# Designing a minibinder for dihydrofolate reductase

The target is dihydrofolate reductase from Candidatus Yonathbacteria.

Target sequence: MSLNIIAAAGKGNYVIWVNGDLPWPKLPSDMKNFRNLTIGHPVVMGRKTWDSLLEEYRPLPGRENIVLTRNTSSVKINKGQVIVHKNIDMILEIAKTEEVFVIGGAEIYKLFMPHTSTIYLTFVWGDFQGDTCFPPIYMSDWLLKSKEYCSKGGDPHILTFCKFIRRAKPPCNVGSTY

Starting minibinder: MEIEERRRGDLVIFRARVGDRTFFFYFSRDERLPNTYTVGIRRITPRGVKSRSLPGVRVPERDLRRFVEEIVRELLR

All structures and effects described here come from computation, and none has been measured in an experiment.

## The binder's sheet and helix

Round 1 applies Arg29Pro + Ile44Phe + Pro55Asp to the starting design, and predicted affinity is higher. Pro55, on the binder's fifth strand, has no steady contact with the target, whereas Asp55 hydrogen bonds to the target's Thr72. A carboxylate suits that hydroxyl-bearing residue in a way a proline ring cannot. On the fourth strand, Phe44 just grazes the target's Glu98, where isoleucine had no lasting contact.

On the third strand, Arg29's backbone hydrogen bond to the target's Lys86 gives way to a faint touch from proline, and the binder's Leu11 stops resting against the target's Asn87. The new bond from Asp55 is a plausible source of the gain, but the mutations arrive together and cannot be separated. All three enter the running best.

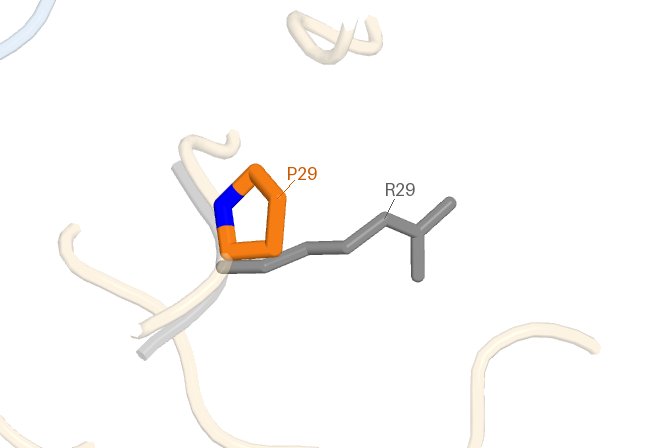
Arg29Pro, with no target residue near enough to draw; in the close-ups, old side chains are gray, new ones orange and target residues blue. In every panel, a dashed line is a polar contact in that particular model; a bond that most other predictions lack is treated as absent in the text.

Round 2 makes Ile71Lys in the binder's helix, which is predicted to be helpful. Neither side chain keeps up any contact with the target, so the interface does not explain the gain. Lysine is generally comfortable in helices and in water, which may benefit the binder's own fold. Lys71 is carried forward.

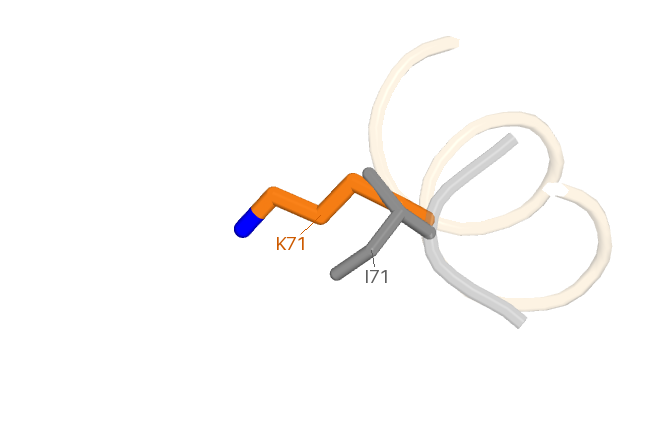
Ile71Lys, with no target residue close enough to appear.

In round 3, Arg52Gln leaves predicted affinity about the same. Both arginine and glutamine at this fifth-strand position only brush the target's Val82 and Ile83. Those hydrocarbon side chains offer a charge no partner, which may be why removing it matters little. The running best keeps Arg52.

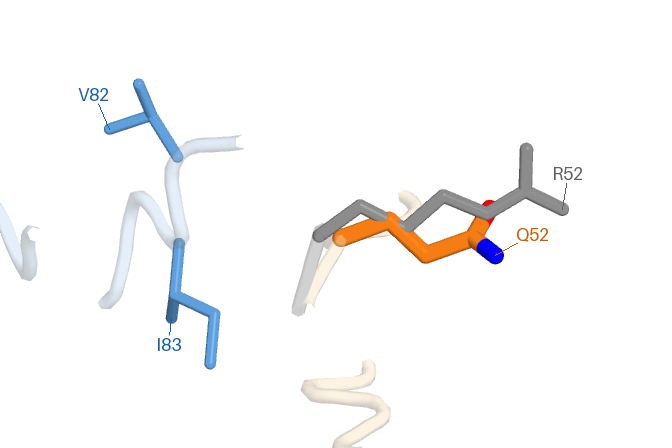
Arg52Gln beside the target's Val82 and Ile83.

## Across the target's helix and strand

Round 4 tries Arg8Asn on the binder's first strand, and the design is less likely to bind, by the model. Arg8 lies against Asp89, Leu92 and Glu93 on a target helix and forms salt bridges with both acids, despite the like charge of the target's Lys96 nearby. The shorter, neutral asparagine reaches only Glu93, touching it and making a hydrogen bond. A bond from the binder's Asp10 to the target's Asn87 also disappears. This patch seems to want both the length and the charge of arginine, and Arg8 stays.

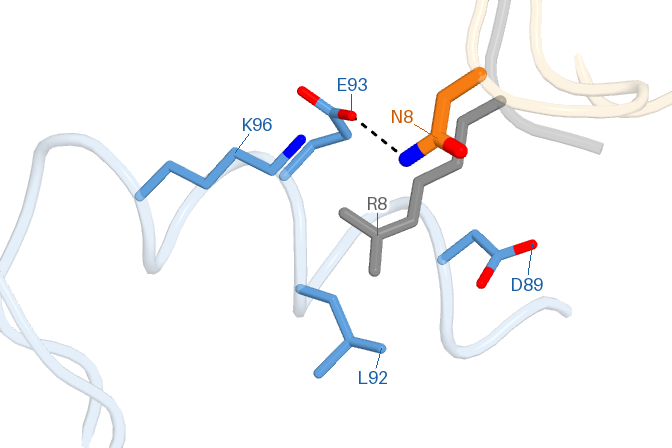
Arg8Asn and the target's Asp89, Leu92, Glu93 and Lys96.

Round 5 pairs Arg52Leu + Ser53Asn, and predicted affinity is lower. Leu52 keeps a slight touch on the target's Ile83 but loses the one on Val82. Asn53 does what serine did, sitting against the target's Ile83 and Val84 and hydrogen bonding to the Val84 backbone. Such similar contacts leave the drop unexplained, and neither mutation is adopted.

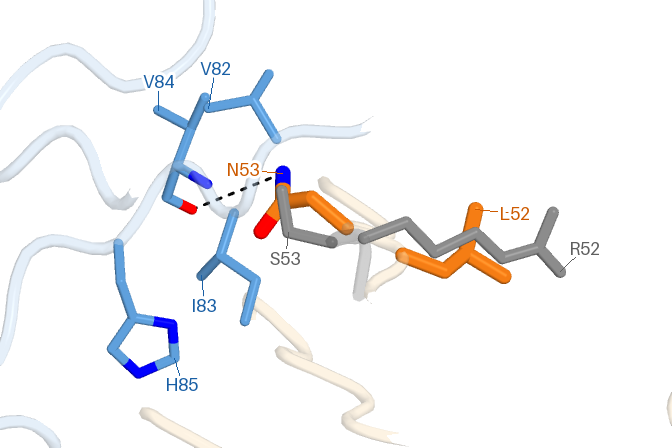
Ser53Asn and Arg52Leu along the target's Val82, Ile83, Val84 and His85.

Round 6 combines Arg8Asn + Glu31Thr + Phe44Tyr, a set predicted to be very harmful. The binder settles into a different pose, with Asn8 far from arginine's acidic partners, hydrogen bonding to the target's Glu64 and leaning on its Gln81. In a binder loop, Thr31 loses glutamate's faint contacts with the target's Arg70 and Lys86, while Tyr44 only skims the target's Thr97, Glu98 and Glu99. Arg8Asn is already unfavorable alone, so it probably contributes, with the other mutations apparently adding to the damage. The running best is unchanged.

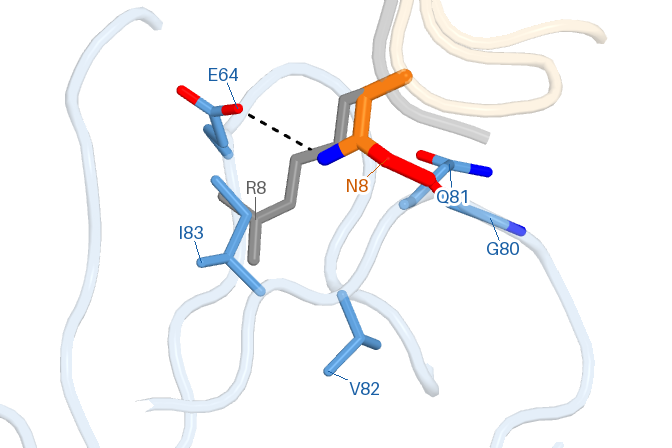
Arg8Asn, with the old binder laid onto the new pose, near the target's Glu64, Gln81, Val82 and Ile83.

With Arg42Ala + Ser51Thr + Arg52Gln in round 7, the design is far less likely to bind, by the model. It has no reliable placement on the target, so only the old contacts can guide us. The binder's Arg42, on the fourth strand, lies against the target's Glu64, Ile83 and Ile94 and forms salt bridges with Glu64 and Glu98. Alanine can supply neither that reach nor that charge.

The binder's Ser51 hydrogen bonds to the same Glu64 and nestles against Ile83, where threonine's extra methyl group might crowd it. Since Arg52Gln is harmless alone in the predictions, suspicion falls on the other two. None is kept.

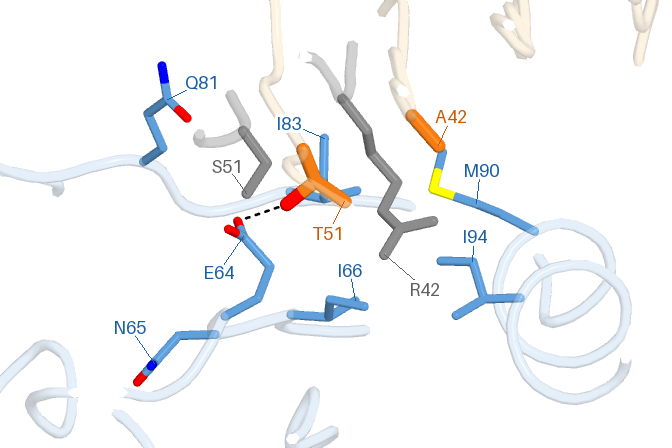
Ser51Thr and Arg42Ala among target residues including Glu64, Gln81, Ile83 and Ile94.

## Around the rim of the interface

Round 8 brings Pro29Arg + Gly40Ala, which is predicted to be harmless but no improvement. Restored to the binder, Arg29 touches the target's Lys86 as lightly as proline does. On the fourth strand, Gly40 hardly reaches the target's His85, while alanine's methyl group rests on Ile83. The binder's Leu11 regains contact with the target's Asn87 as Asp10 loses its bond there. These small exchanges may cancel out, and they suggest that Pro29 is not essential. The running best stands.

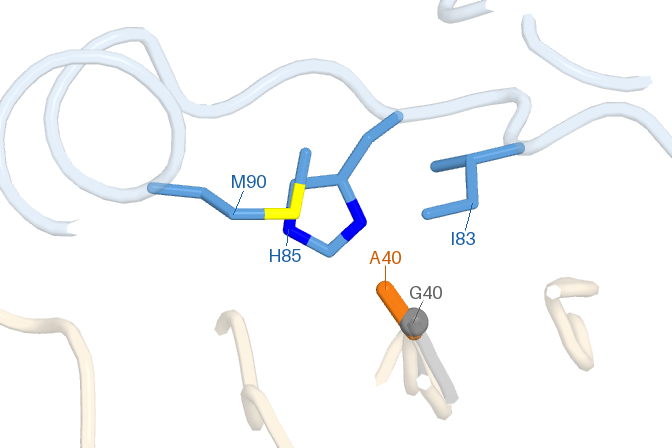
Gly40Ala facing the target's Ile83, His85 and Met90.

After Arg6Ser + Lys50Arg + Glu70Arg in round 9, predicted affinity is essentially unchanged. The binder's first-strand Arg6 forms a salt bridge with the target's Glu93 in the starting design, but has no steady contact in the running best, and serine has none either. Lysine and arginine at binder position 50 both graze the target's Gln81, and position 70 in the binder's helix has no stable contact either way. Little is at stake at these positions, it seems, and the set is left behind.

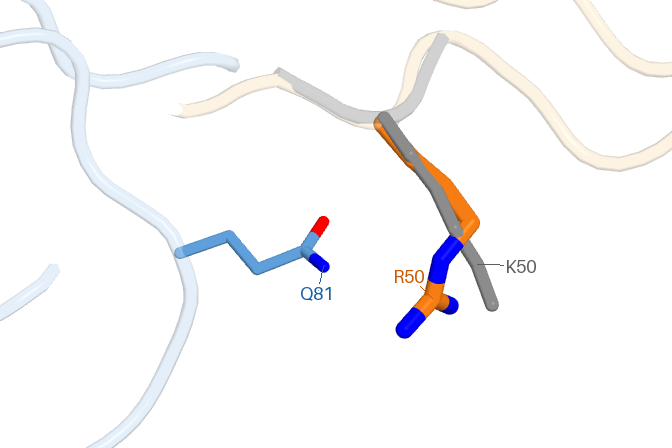
Lys50Arg next to the target's Gln81.

Round 10 tests Asp55Arg + Glu70Arg, and predicted affinity is much lower. No dependable docking emerges. The pair removes Asp55's hydrogen bond to the target's Thr72 and turns two binder acids into bases. Glu70Arg was tolerated as part of round 9, which points toward position 55 without proving it. The starting design docks with proline there, so arginine's bulk or charge may matter more than the missing bond. Both acids remain.

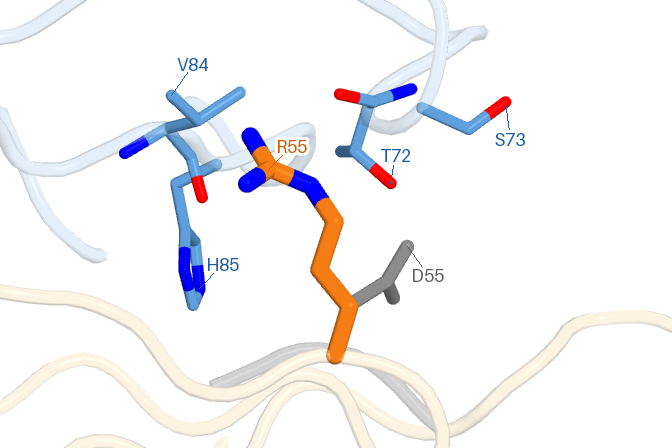
Asp55Arg, laid onto the earlier pose, near the target's Thr72, Ser73, Val84 and His85.

Round 11 introduces Arg43Gln + Val49Leu, and the design is more likely to bind, by the model. Binder position 43, on the fourth strand, makes no steady target contact before or after. On the fifth strand, Leu49 lies against the target's Glu64 as valine did, and neighboring Lys50 now settles onto the target's Gln81. The bond between the binder's Asp10 and the target's Asn87 is lost.

The longer leucine may fit this edge more snugly, though dropping a positive charge at position 43 could also contribute. Both mutations join the running best.

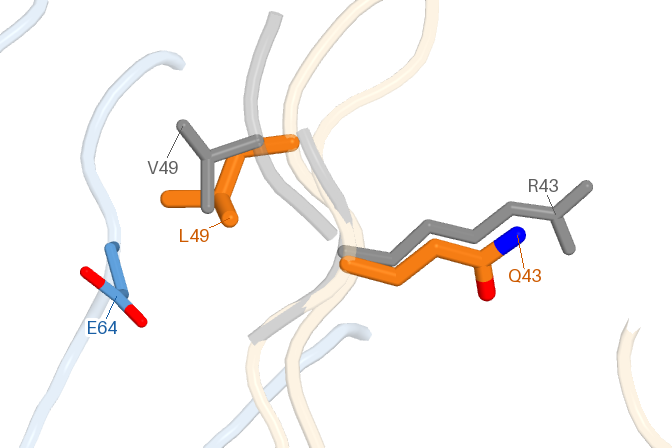
Val49Leu and Arg43Gln, with the target's Glu64.

## Charge and shape along the sheet

In round 12, Arg8Glu is predicted to be severely harmful. The model cannot place this binder with any certainty. Where arginine paired with the target's Asp89 and Glu93, glutamate would set a negative charge against both, and the nearby Lys96 apparently cannot compensate. The series fits simple electrostatics: positive is favored, neutral is worse and negative is much worse. Arg8 is retained.

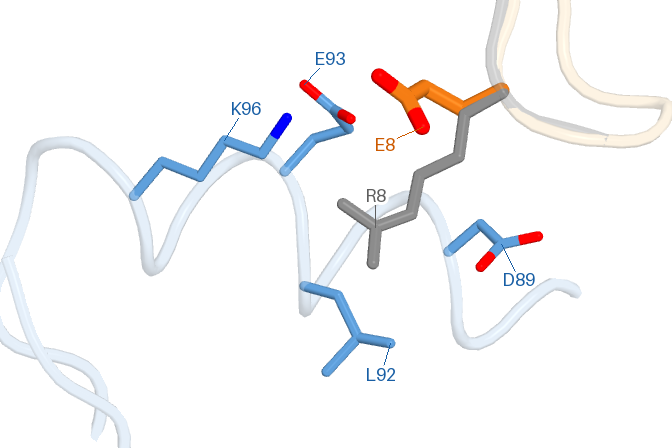
Arg8Glu, laid onto the earlier pose, with the target's Asp89, Leu92, Glu93 and Lys96.

Round 13 makes Ile13Leu + Lys50Val + Ser53Gln, and predicted affinity falls sharply. Without a trustworthy complex, the new contacts are unknown. In the running best, second-strand Ile13 rests on the target's Glu93, Lys50 rests on Gln81, and Ser53 touches Ile83 while bonding to the Val84 backbone. Glutamine may be too long for that close approach, echoing the variant with Asn53, but neither round isolates position 53. All three mutations are dropped.

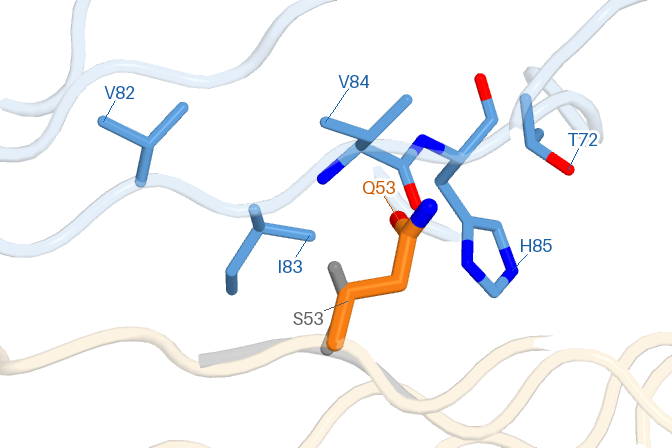
Ser53Gln, laid onto the earlier pose, beside the target's Thr72 and its stretch from Val82 to His85.

Round 14 changes a binder loop with Asp10Thr, and the design is about as likely to bind as before, by the model. Asp10 has no steady contact by now, and threonine only brushes the target's Asn87. Elsewhere, the binder's Asp55 adds a hydrogen bond to the backbone of the target's Ser73, with no clear benefit. The loop position appears permissive, and the running best keeps aspartate.

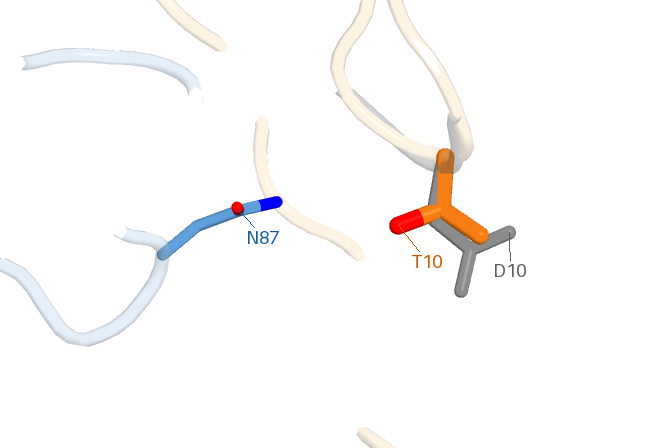
Asp10Thr near the target's Asn87.

Round 15 joins Asp30Ser + Arg42Lys, and predicted affinity is far lower. Again no convincing pose is found. Asp30, in a binder loop, has only a glancing contact with the target's Lys86, whereas Arg42 spans Glu64 and Glu98 and lies on Ile83 and Ile94. Lysine keeps the charge but lacks the broad guanidinium group that can engage several partners at once. That makes Arg42Lys the likelier cause, although Asp30Ser is not ruled out. Neither is carried forward.

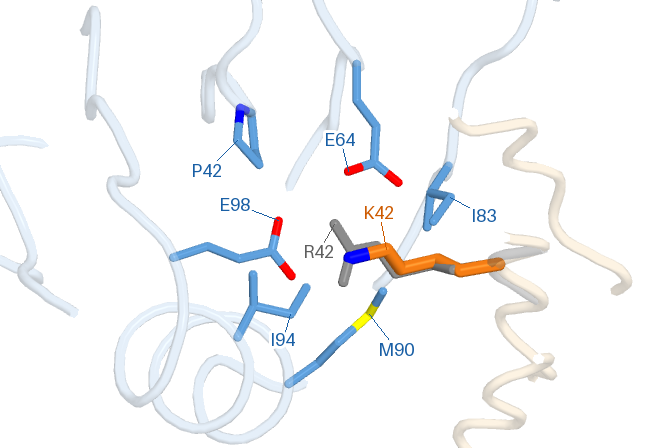
Arg42Lys, laid onto the earlier pose, among target residues including Glu64, Ile83, Ile94 and Glu98.

Round 16 tries Arg42Trp alone, and the design is much less likely to bind, by the model. It too lacks a credible bound arrangement. Tryptophan offers plenty of surface for the target's Ile83 and Ile94, but it cannot form salt bridges with Glu64 and Glu98, and its rigid rings may not fit. Together with the alanine and lysine variants, this suggests that the site needs arginine's particular mix of shape and charge. Arg42 stays.

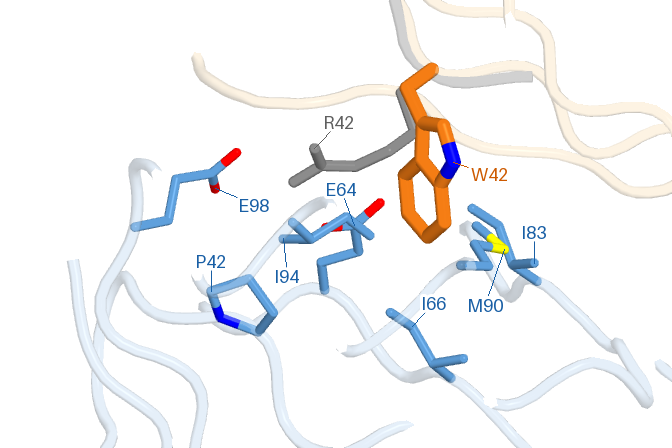
Arg42Trp, laid onto the earlier pose, surrounded by target residues including Glu64, Ile83, Met90, Ile94 and Glu98.

## What this target wants

The overall best is the round 11 design, carrying Arg29Pro + Arg43Gln + Ile44Phe + Val49Leu + Pro55Asp + Ile71Lys. Its predicted affinity is far higher than that of the start, and its interface is modelled with confidence.

Final minibinder: MEIEERRRGDLVIFRARVGDRTFFFYFSPDERLPNTYTVGIRQFTPRGLKSRSLDGVRVPERDLRRFVEEKVRELLR

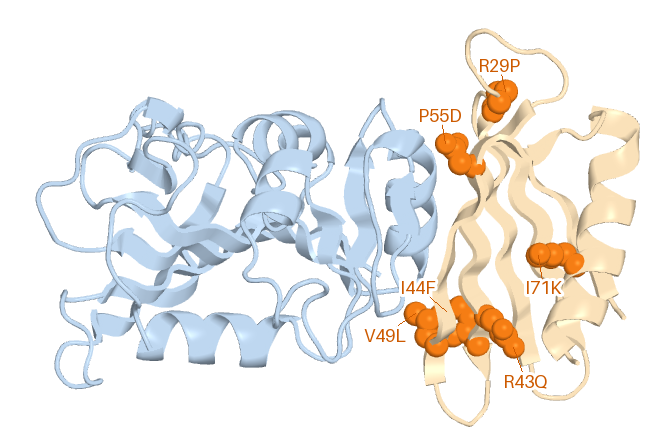
The whole final complex, with the target pale blue, the binder pale orange and the side chains that differ from the start as orange spheres.

Above all, the predictions favor two binder arginines: Arg8 for the target's Asp89 and Glu93, and Arg42 for its Glu64 and Glu98 and the isoleucines beside them. Around these, the final model has the binder's Leu11 and Tyr26 on the target's Met90, Ile13 and Arg6 at Glu93, and Ser28 and Thr38 at His85.

Along the binder's fifth strand, the favored design has hydrophobic Leu49 against the target's Glu64, small hydroxyl side chains at 51 and 53 bonding to Glu64 and the Val84 backbone, and Asp55 bonding to Thr72. Binder positions 6, 10 and 29 appear more forgiving, and 52 accepts glutamine.

The predictions argue most clearly against a neutral asparagine or an acid at binder position 8, and against replacing Arg42. Larger side chains at 51 or 53 and arginine at 55 also look risky, though that evidence comes only from combined mutations.